# Design review: a minibinder against FliL

The binder covers a mostly helical surface of the flagellar protein FliL from Alphaproteobacteria, where lysines and arginines surround a patch of leucine and proline. Every structure and binding outcome here comes from computation, not experiment.

Target sequence: MFSYPAWSLQEDEKAAAVGKPKIEMKPFNLSLLNRGRVEGKLTLYLVLLIEEGGAHEKVRLRLPQIRSDFNSALTVLAKQRFSVSRPVDPDVVKAYLTPYVDYRVGAGVVSVFVKQALIEPA

The starting design, a helical minibinder of 86 residues, is the first lead: DDDDDDDDEDQEAMKEFIYDEMDKALDKMPEDMSLADIVMEVYKSIKGRVSVEIFIEVLKELQEAFEDSDDTDVEKFKKFIKEIEA

This is the structural model for those sequences.
Amino acid sequence: MFSYPAWSLQEDEKAAAVGKPKIEMKPFNLSLLNRGRVEGKLTLYLVLLIEEGGAHEKVRLRLPQIRSDFNSALTVLAKQRFSVSRPVDPDVVKAYLTPYVDYRVGAGVVSVFVKQALIEPA
Amino acid sequence: DDDDDDDDEDQEAMKEFIYDEMDKALDKMPEDMSLADIVMEVYKSIKGRVSVEIFIEVLKELQEAFEDSDDTDVEKFKKFIKEIEA
């Protein structure tokens, strides 16, 4: 097994986020493919950090739309960039997902962070 | 009426309309109202203008999104869905 928790990759960003409201999203379960074969799974734990004051409930209301967009985007990203043999790069995840959440709630309202990424080989 | 039965385009537009009405209601309602209560007030306000079935879909999406939050909103959504379906 070649997985480790993403919290060690995100610790500096989480320390900077202390004291801001946050929403911990339900985990995302993604298949890891190699040449069309399922070689494992990724369980991805994401946090939306609320950057704009007073926005917590507005972001919460849009969670279903955000989650649907993230599932679609992560399915594509997993095919392109994720594998059982490499750790998940949290900066890639953040950069890829940020336009989707910005579309739903506006730019600068949330920051997306990877709390944990667990890779389980088949 | 035929306009009410044009489902493909109307379904996407109705769902977005429902979310937009919820967003507007959030700005207007007292800060001590729960999100689930706000959503219930939106239903009462617009129920003659949207498909009940599509509103139930939105409620189920919200219930699922909040399932791990461990507050009364999830149980309120479940109860409300049951009332609307009855």

Replacements always refer to the binder, and each trial is built on and compared with the current lead.

1. D23->E and L35->V alter a helix 1 aspartate paired with target K58 and a helix 2 leucine resting on target L61. What they do, basically, is leave predicted binding about as it was, so neither is kept. E23 pairs with target R62 while still touching K58, and V35 meets target E57, apparently an even trade.

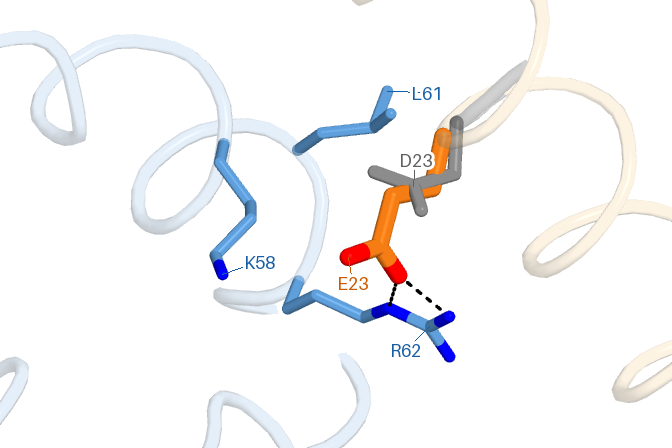
D23->E near target K58, L61 and R62, with the old side chain gray, the new one orange and target residues blue. Dashes in these pictures mark polar contacts in a single prediction; some don't hold up in repeat predictions, and the text doesn't count them.

2. D27->N and D68->E change another partner of target K58 and a loop residue with no lasting contact. The modelled interface is plausibly as stable as before, and the lead stands. N27 loses the salt bridge while E68 reaches target K26, so the bridge may be dispensable or its loss offset.

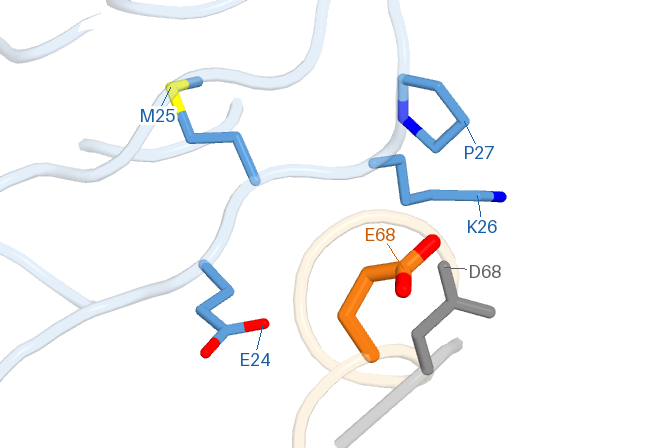
D68->E beside target E24, M25, K26 and P27.

3. Y19->K and D73->Q replace a helix 1 tyrosine lying against target P64 and Q65 and a helix 4 aspartate paired with target R60. This is expected to weaken the complex greatly, and both are dropped. The binder can no longer be placed reliably. Losing the ring, or making the binder more positive against a basic surface, could be responsible.

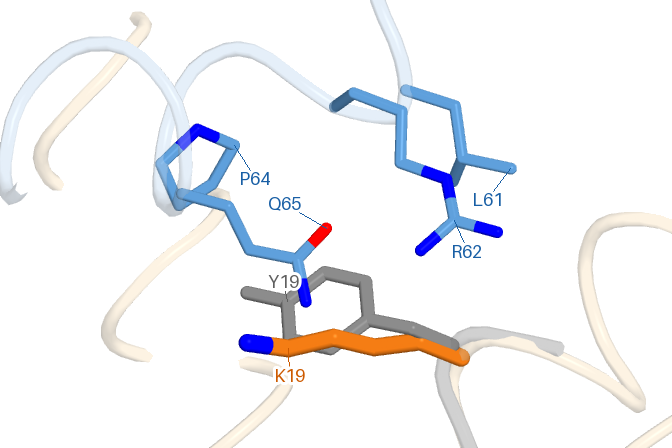
Y19->K, laid onto the current lead's pose, with target L61, R62, P64 and Q65.

4. L26->F enlarges a helix 1 residue touching target E57 and K58, and E64->K reverses the charge of a helix 3 residue with a backbone hydrogen bond to target K26. The pair reduces predicted binding and is set aside. F26 additionally contacts target L61, and the backbone bond survives. The contacts show no clear cause, though crowding by the ring or repulsion between lysines is possible.

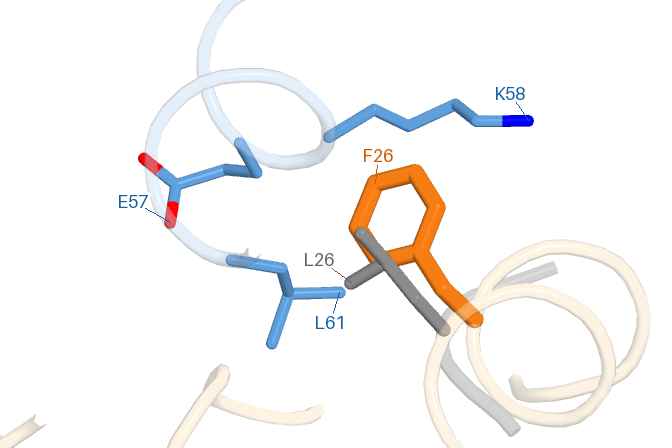
L26->F with target E57, K58 and L61.

5. Y19->D removes the ring over target P64 and Q65, while L62->W enlarges a helix 3 residue seated on target L61 and P64. The computed interface is plausibly far less stable, so the lead is unchanged. No dependable binding arrangement emerges. The missing tyrosine or an oversized tryptophan might disrupt the fit around the proline.

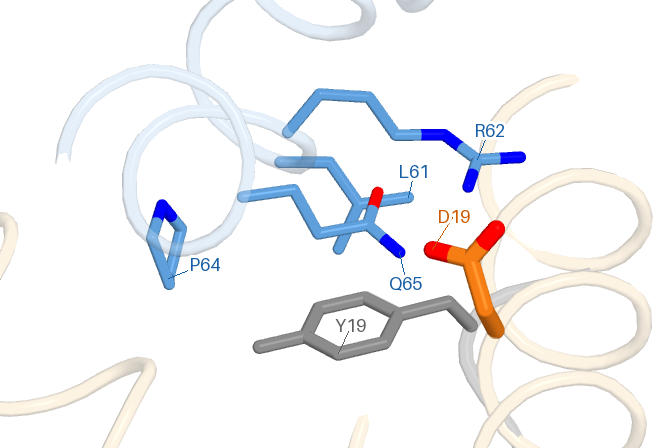
Y19->D, superimposed on the current lead's pose, with target L61, R62, P64 and Q65.

6. E64->I and S69->T change the residue with the backbone bond to target K26 and a loop serine without a steady partner. They are expected to leave the complex essentially unchanged, and are not retained. I64 loses the bond and T69 only grazes target R60, suggesting that the bond contributes little here.

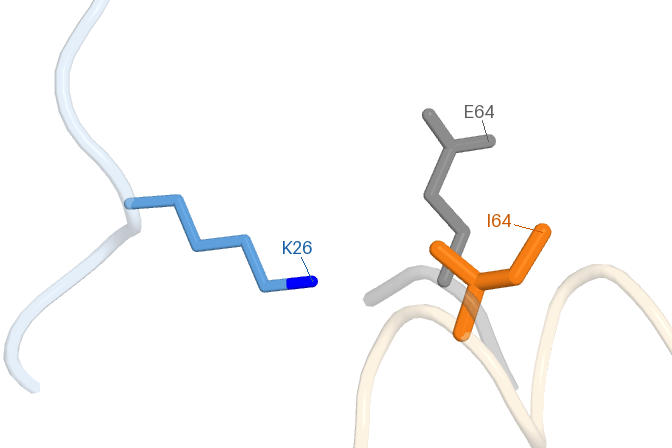
E64->I next to target K26.

7. E64->L again alters the partner of target K26, and F66->S removes a helix 3 ring lying on target R60 and L63. Predicted binding stays about level, and the lead holds. L64 scarcely reaches target K26 and binder E16 loses its hydrogen bond to target Q65, but S66 forms one with target R60, which may compensate.

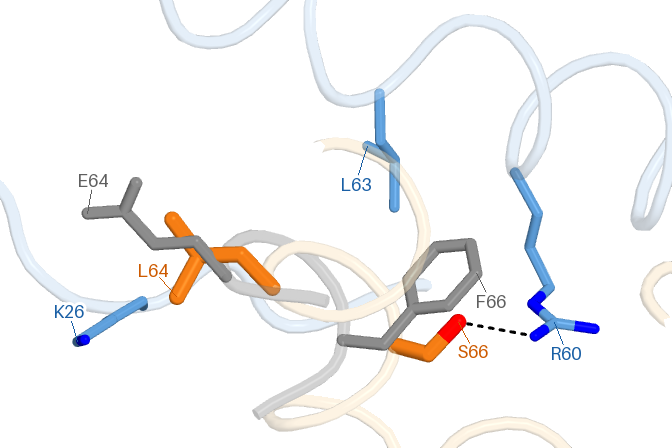
F66->S and E64->L with target K26, R60 and L63.

8. D23->E lengthens the acid paired with target K58, and L62->F puts a ring where leucine meets target L61 and P64. The modelled interface is plausibly more stable, and this becomes the current lead. E23 switches to target R62, while F62 keeps the leucine's partners. Binder E61 leaves target P64, and binder E64 loses its backbone bond. Since D23->E brought no gain alongside L35->V, fuller coverage of the nonpolar patch by F62 is a reasonable guess, though neither replacement is isolated.

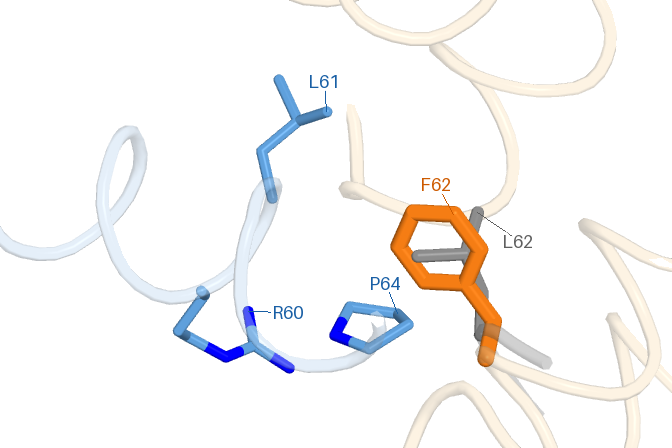
L62->F against target R60, L61 and P64.

9. A65->F enlarges a helix 3 alanine nestled against target L63 and P64, and E67->W replaces a loop glutamate paired with target K26. The complex is expected to be much weaker, and both are discarded. F65 extends to target R67 and binder E61 regains target P64, while W67 leans on target K26 without a salt bridge. The lost charge pair, or bulk in a tight space, probably outweighs the added contact.

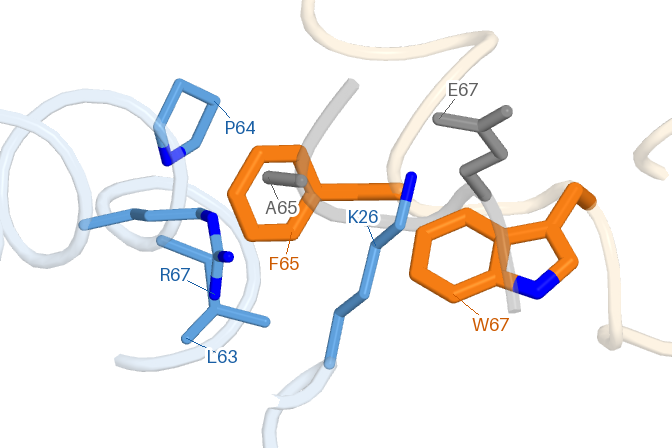
A65->F and E67->W with target K26, L63, P64 and R67.

10. Y19->S and F66->E remove the rings covering target P64 and Q65, and R60 and L63, respectively. What this does is sharply reduce predicted binding, so the lead remains. S19 hydrogen-bonds to target Q65, E66 pairs with target R60 and touches I23 and L63, and binder E61 and A65 gain contacts. However, binder E16 lets go of target R62 and Q65, and binder L35 of target R60. The new polar contacts seem a poor substitute for aromatic packing.

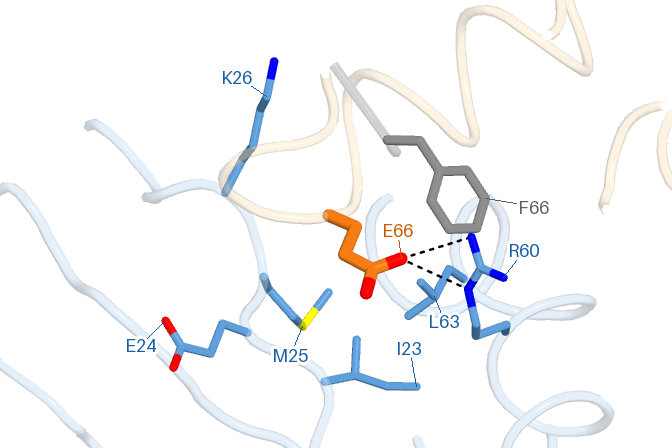
F66->E among target I23, E24, M25, K26, R60 and L63.

11. Y19->M and F66->L exchange the same rings, over target P64 and Q65 and over R60 and L63, for nonaromatic hydrophobic side chains. The computed interface is plausibly much less stable, and neither is kept. M19 touches target L61 and Q65 but misses P64, L66 only brushes its partners, and binder D73 sits near the like-charged target E57. Hydrophobicity alone appears insufficient without the shape of the rings.

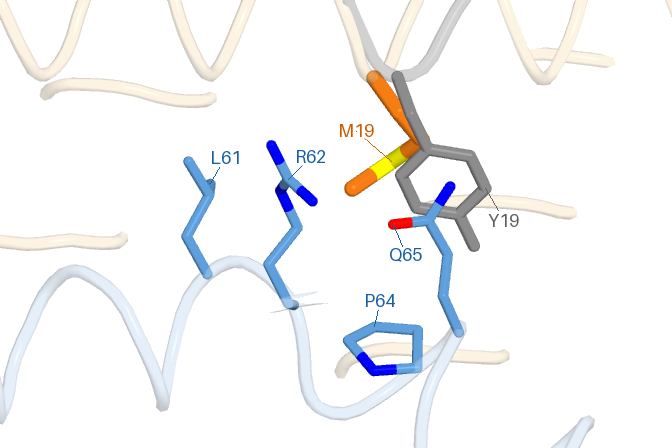
Y19->M with target L61, R62, P64 and Q65.

12. L35->M changes a leucine now contacting target R60 and L61, and E64->A trims a glutamate that only skims target K26. This is expected to weaken the complex, and is not carried forward. M35 keeps the same partners and A64 recovers the backbone bond to target K26, so the contacts do not explain the decline.

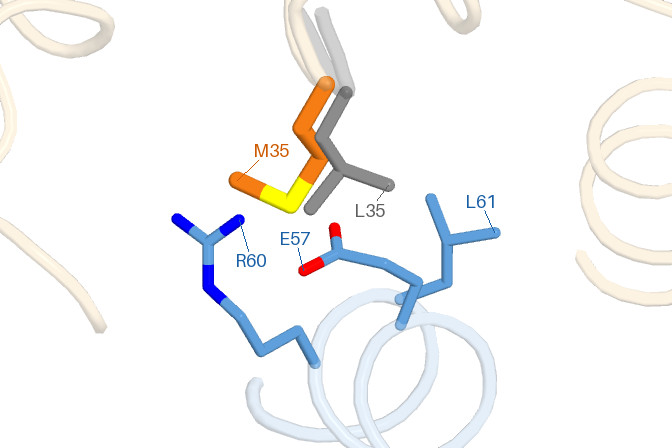
L35->M near target E57, R60 and L61.

13. E23->S shortens the acid paired with target R62, and L35->N makes the residue on target R60 and L61 polar. Predicted binding falls steeply, leaving the lead in place. S23 offers target R62 only a hydrogen bond, and N35 retains only target L61. Both the lost charge and the poorer nonpolar cover may contribute.

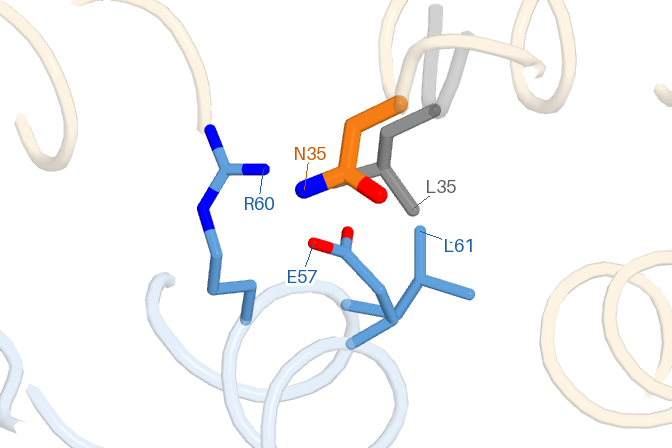
L35->N near target E57, R60 and L61.

14. E64->D shortens the glutamate skimming target K26, and S69->V makes the unengaged loop serine hydrophobic. The modelled interface is plausibly more stable, and both enter the current lead. D64 forms salt bridges with target K26 and R67 and restores the backbone bond. V69 settles against target M25, and binder D70 pairs with target R60. Better charge matching and a better anchored loop could each help.

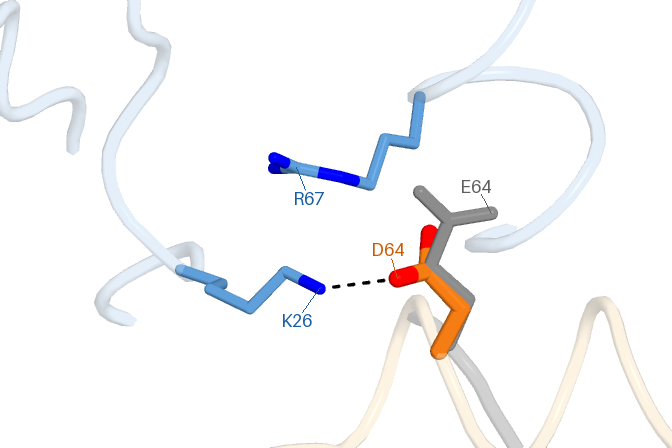
E64->D with target K26 and R67.

15. F62->L restores leucine over target L61 and P64, and V69->I enlarges the valine on target M25. The pair is expected to weaken the complex severely, and is rejected. Binder L62 misses target L61, while I69 makes only glancing contact with target I23, E24, M25 and L63. Binder D64 loses target R67, although binder E23 and E61 gain contacts. A looser fit at either replaced position is the likely cause.

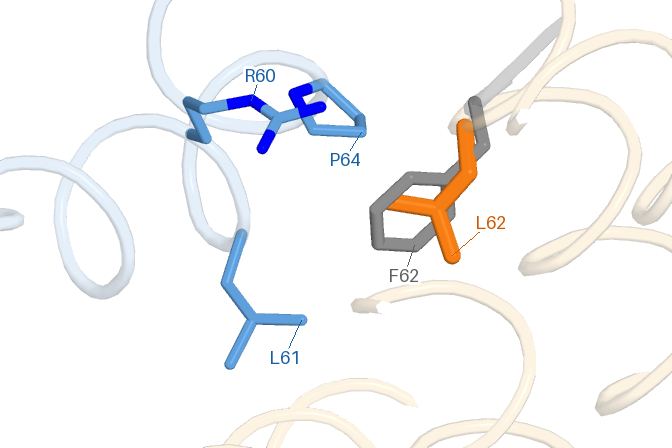
F62->L against target R60, L61 and P64.

16. L26->A trims a leucine now touching target E57, K58 and L61, and D73->E lengthens the acid paired with target R60. What they do is boost predicted binding, and both are kept. A26 hardly reaches target E57 and L61, binder M22 loses target L61, and E73 keeps the salt bridge. The contacts do not account for the gain, although less crowding or an easier reach to the arginine might.

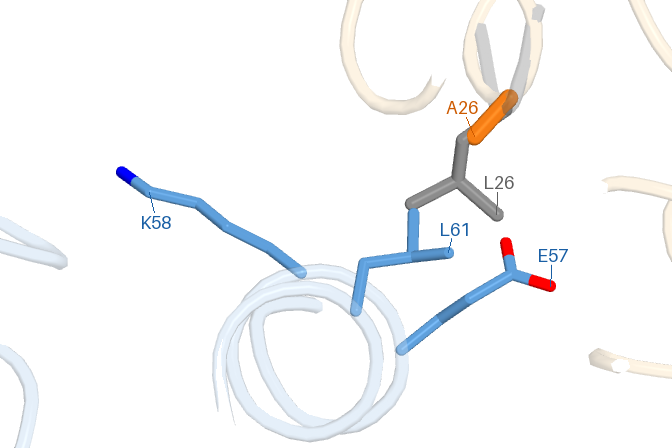
L26->A with target E57, K58 and L61.

The best design overall comes from trial 16 and carries D23->E, L26->A, L62->F, E64->D, S69->V and D73->E. It is predicted to bind far better than the start, with a confidently modelled interface.

Final sequence: DDDDDDDDEDQEAMKEFIYDEMEKAADKMPEDMSLADIVMEVYKSIKGRVSVEIFIEVLKEFQDAFEDVDDTEVEKFKKFIKEIEA

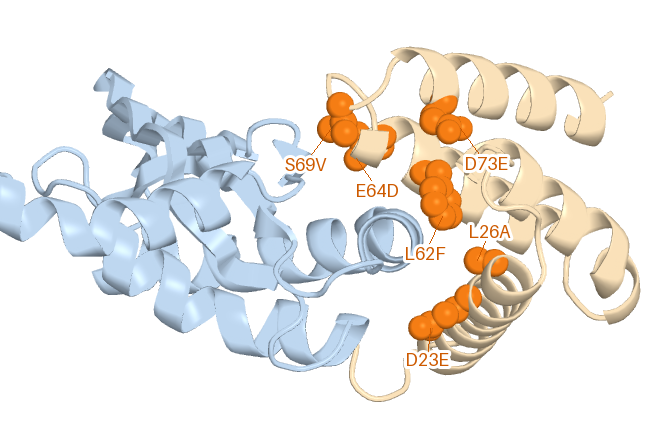
The final complex, with the target pale blue, the binder pale orange and side chains that differ from the start as orange spheres.

The predictions favor a close-fitting nonpolar center ringed by acids, although paired replacements leave individual contributions uncertain. At the center, binder Y19 and F62 place rings around target P64, supported by L35 on target R60 and L61, a small A65 on target L63 and P64, and F66 on target R60 and L63. At the edges, the favored design has valine at binder position 69, against target M25, and alanine at 26. Around the rim, binder E16, D20 and E23 pair with target R62, and E16 also with target R104. Binder D64 pairs with target K26 and R67, binder E67 with target K26, and binder D70 and E73 with target R60.

The predictions argue most consistently against replacing binder Y19, since every variant lacking it fares far worse. They also caution against bulk at binder positions 26, 65 and 67, asparagine or methionine at 35, lysine at 64, removing the acid at 23, and returning F62 to leucine.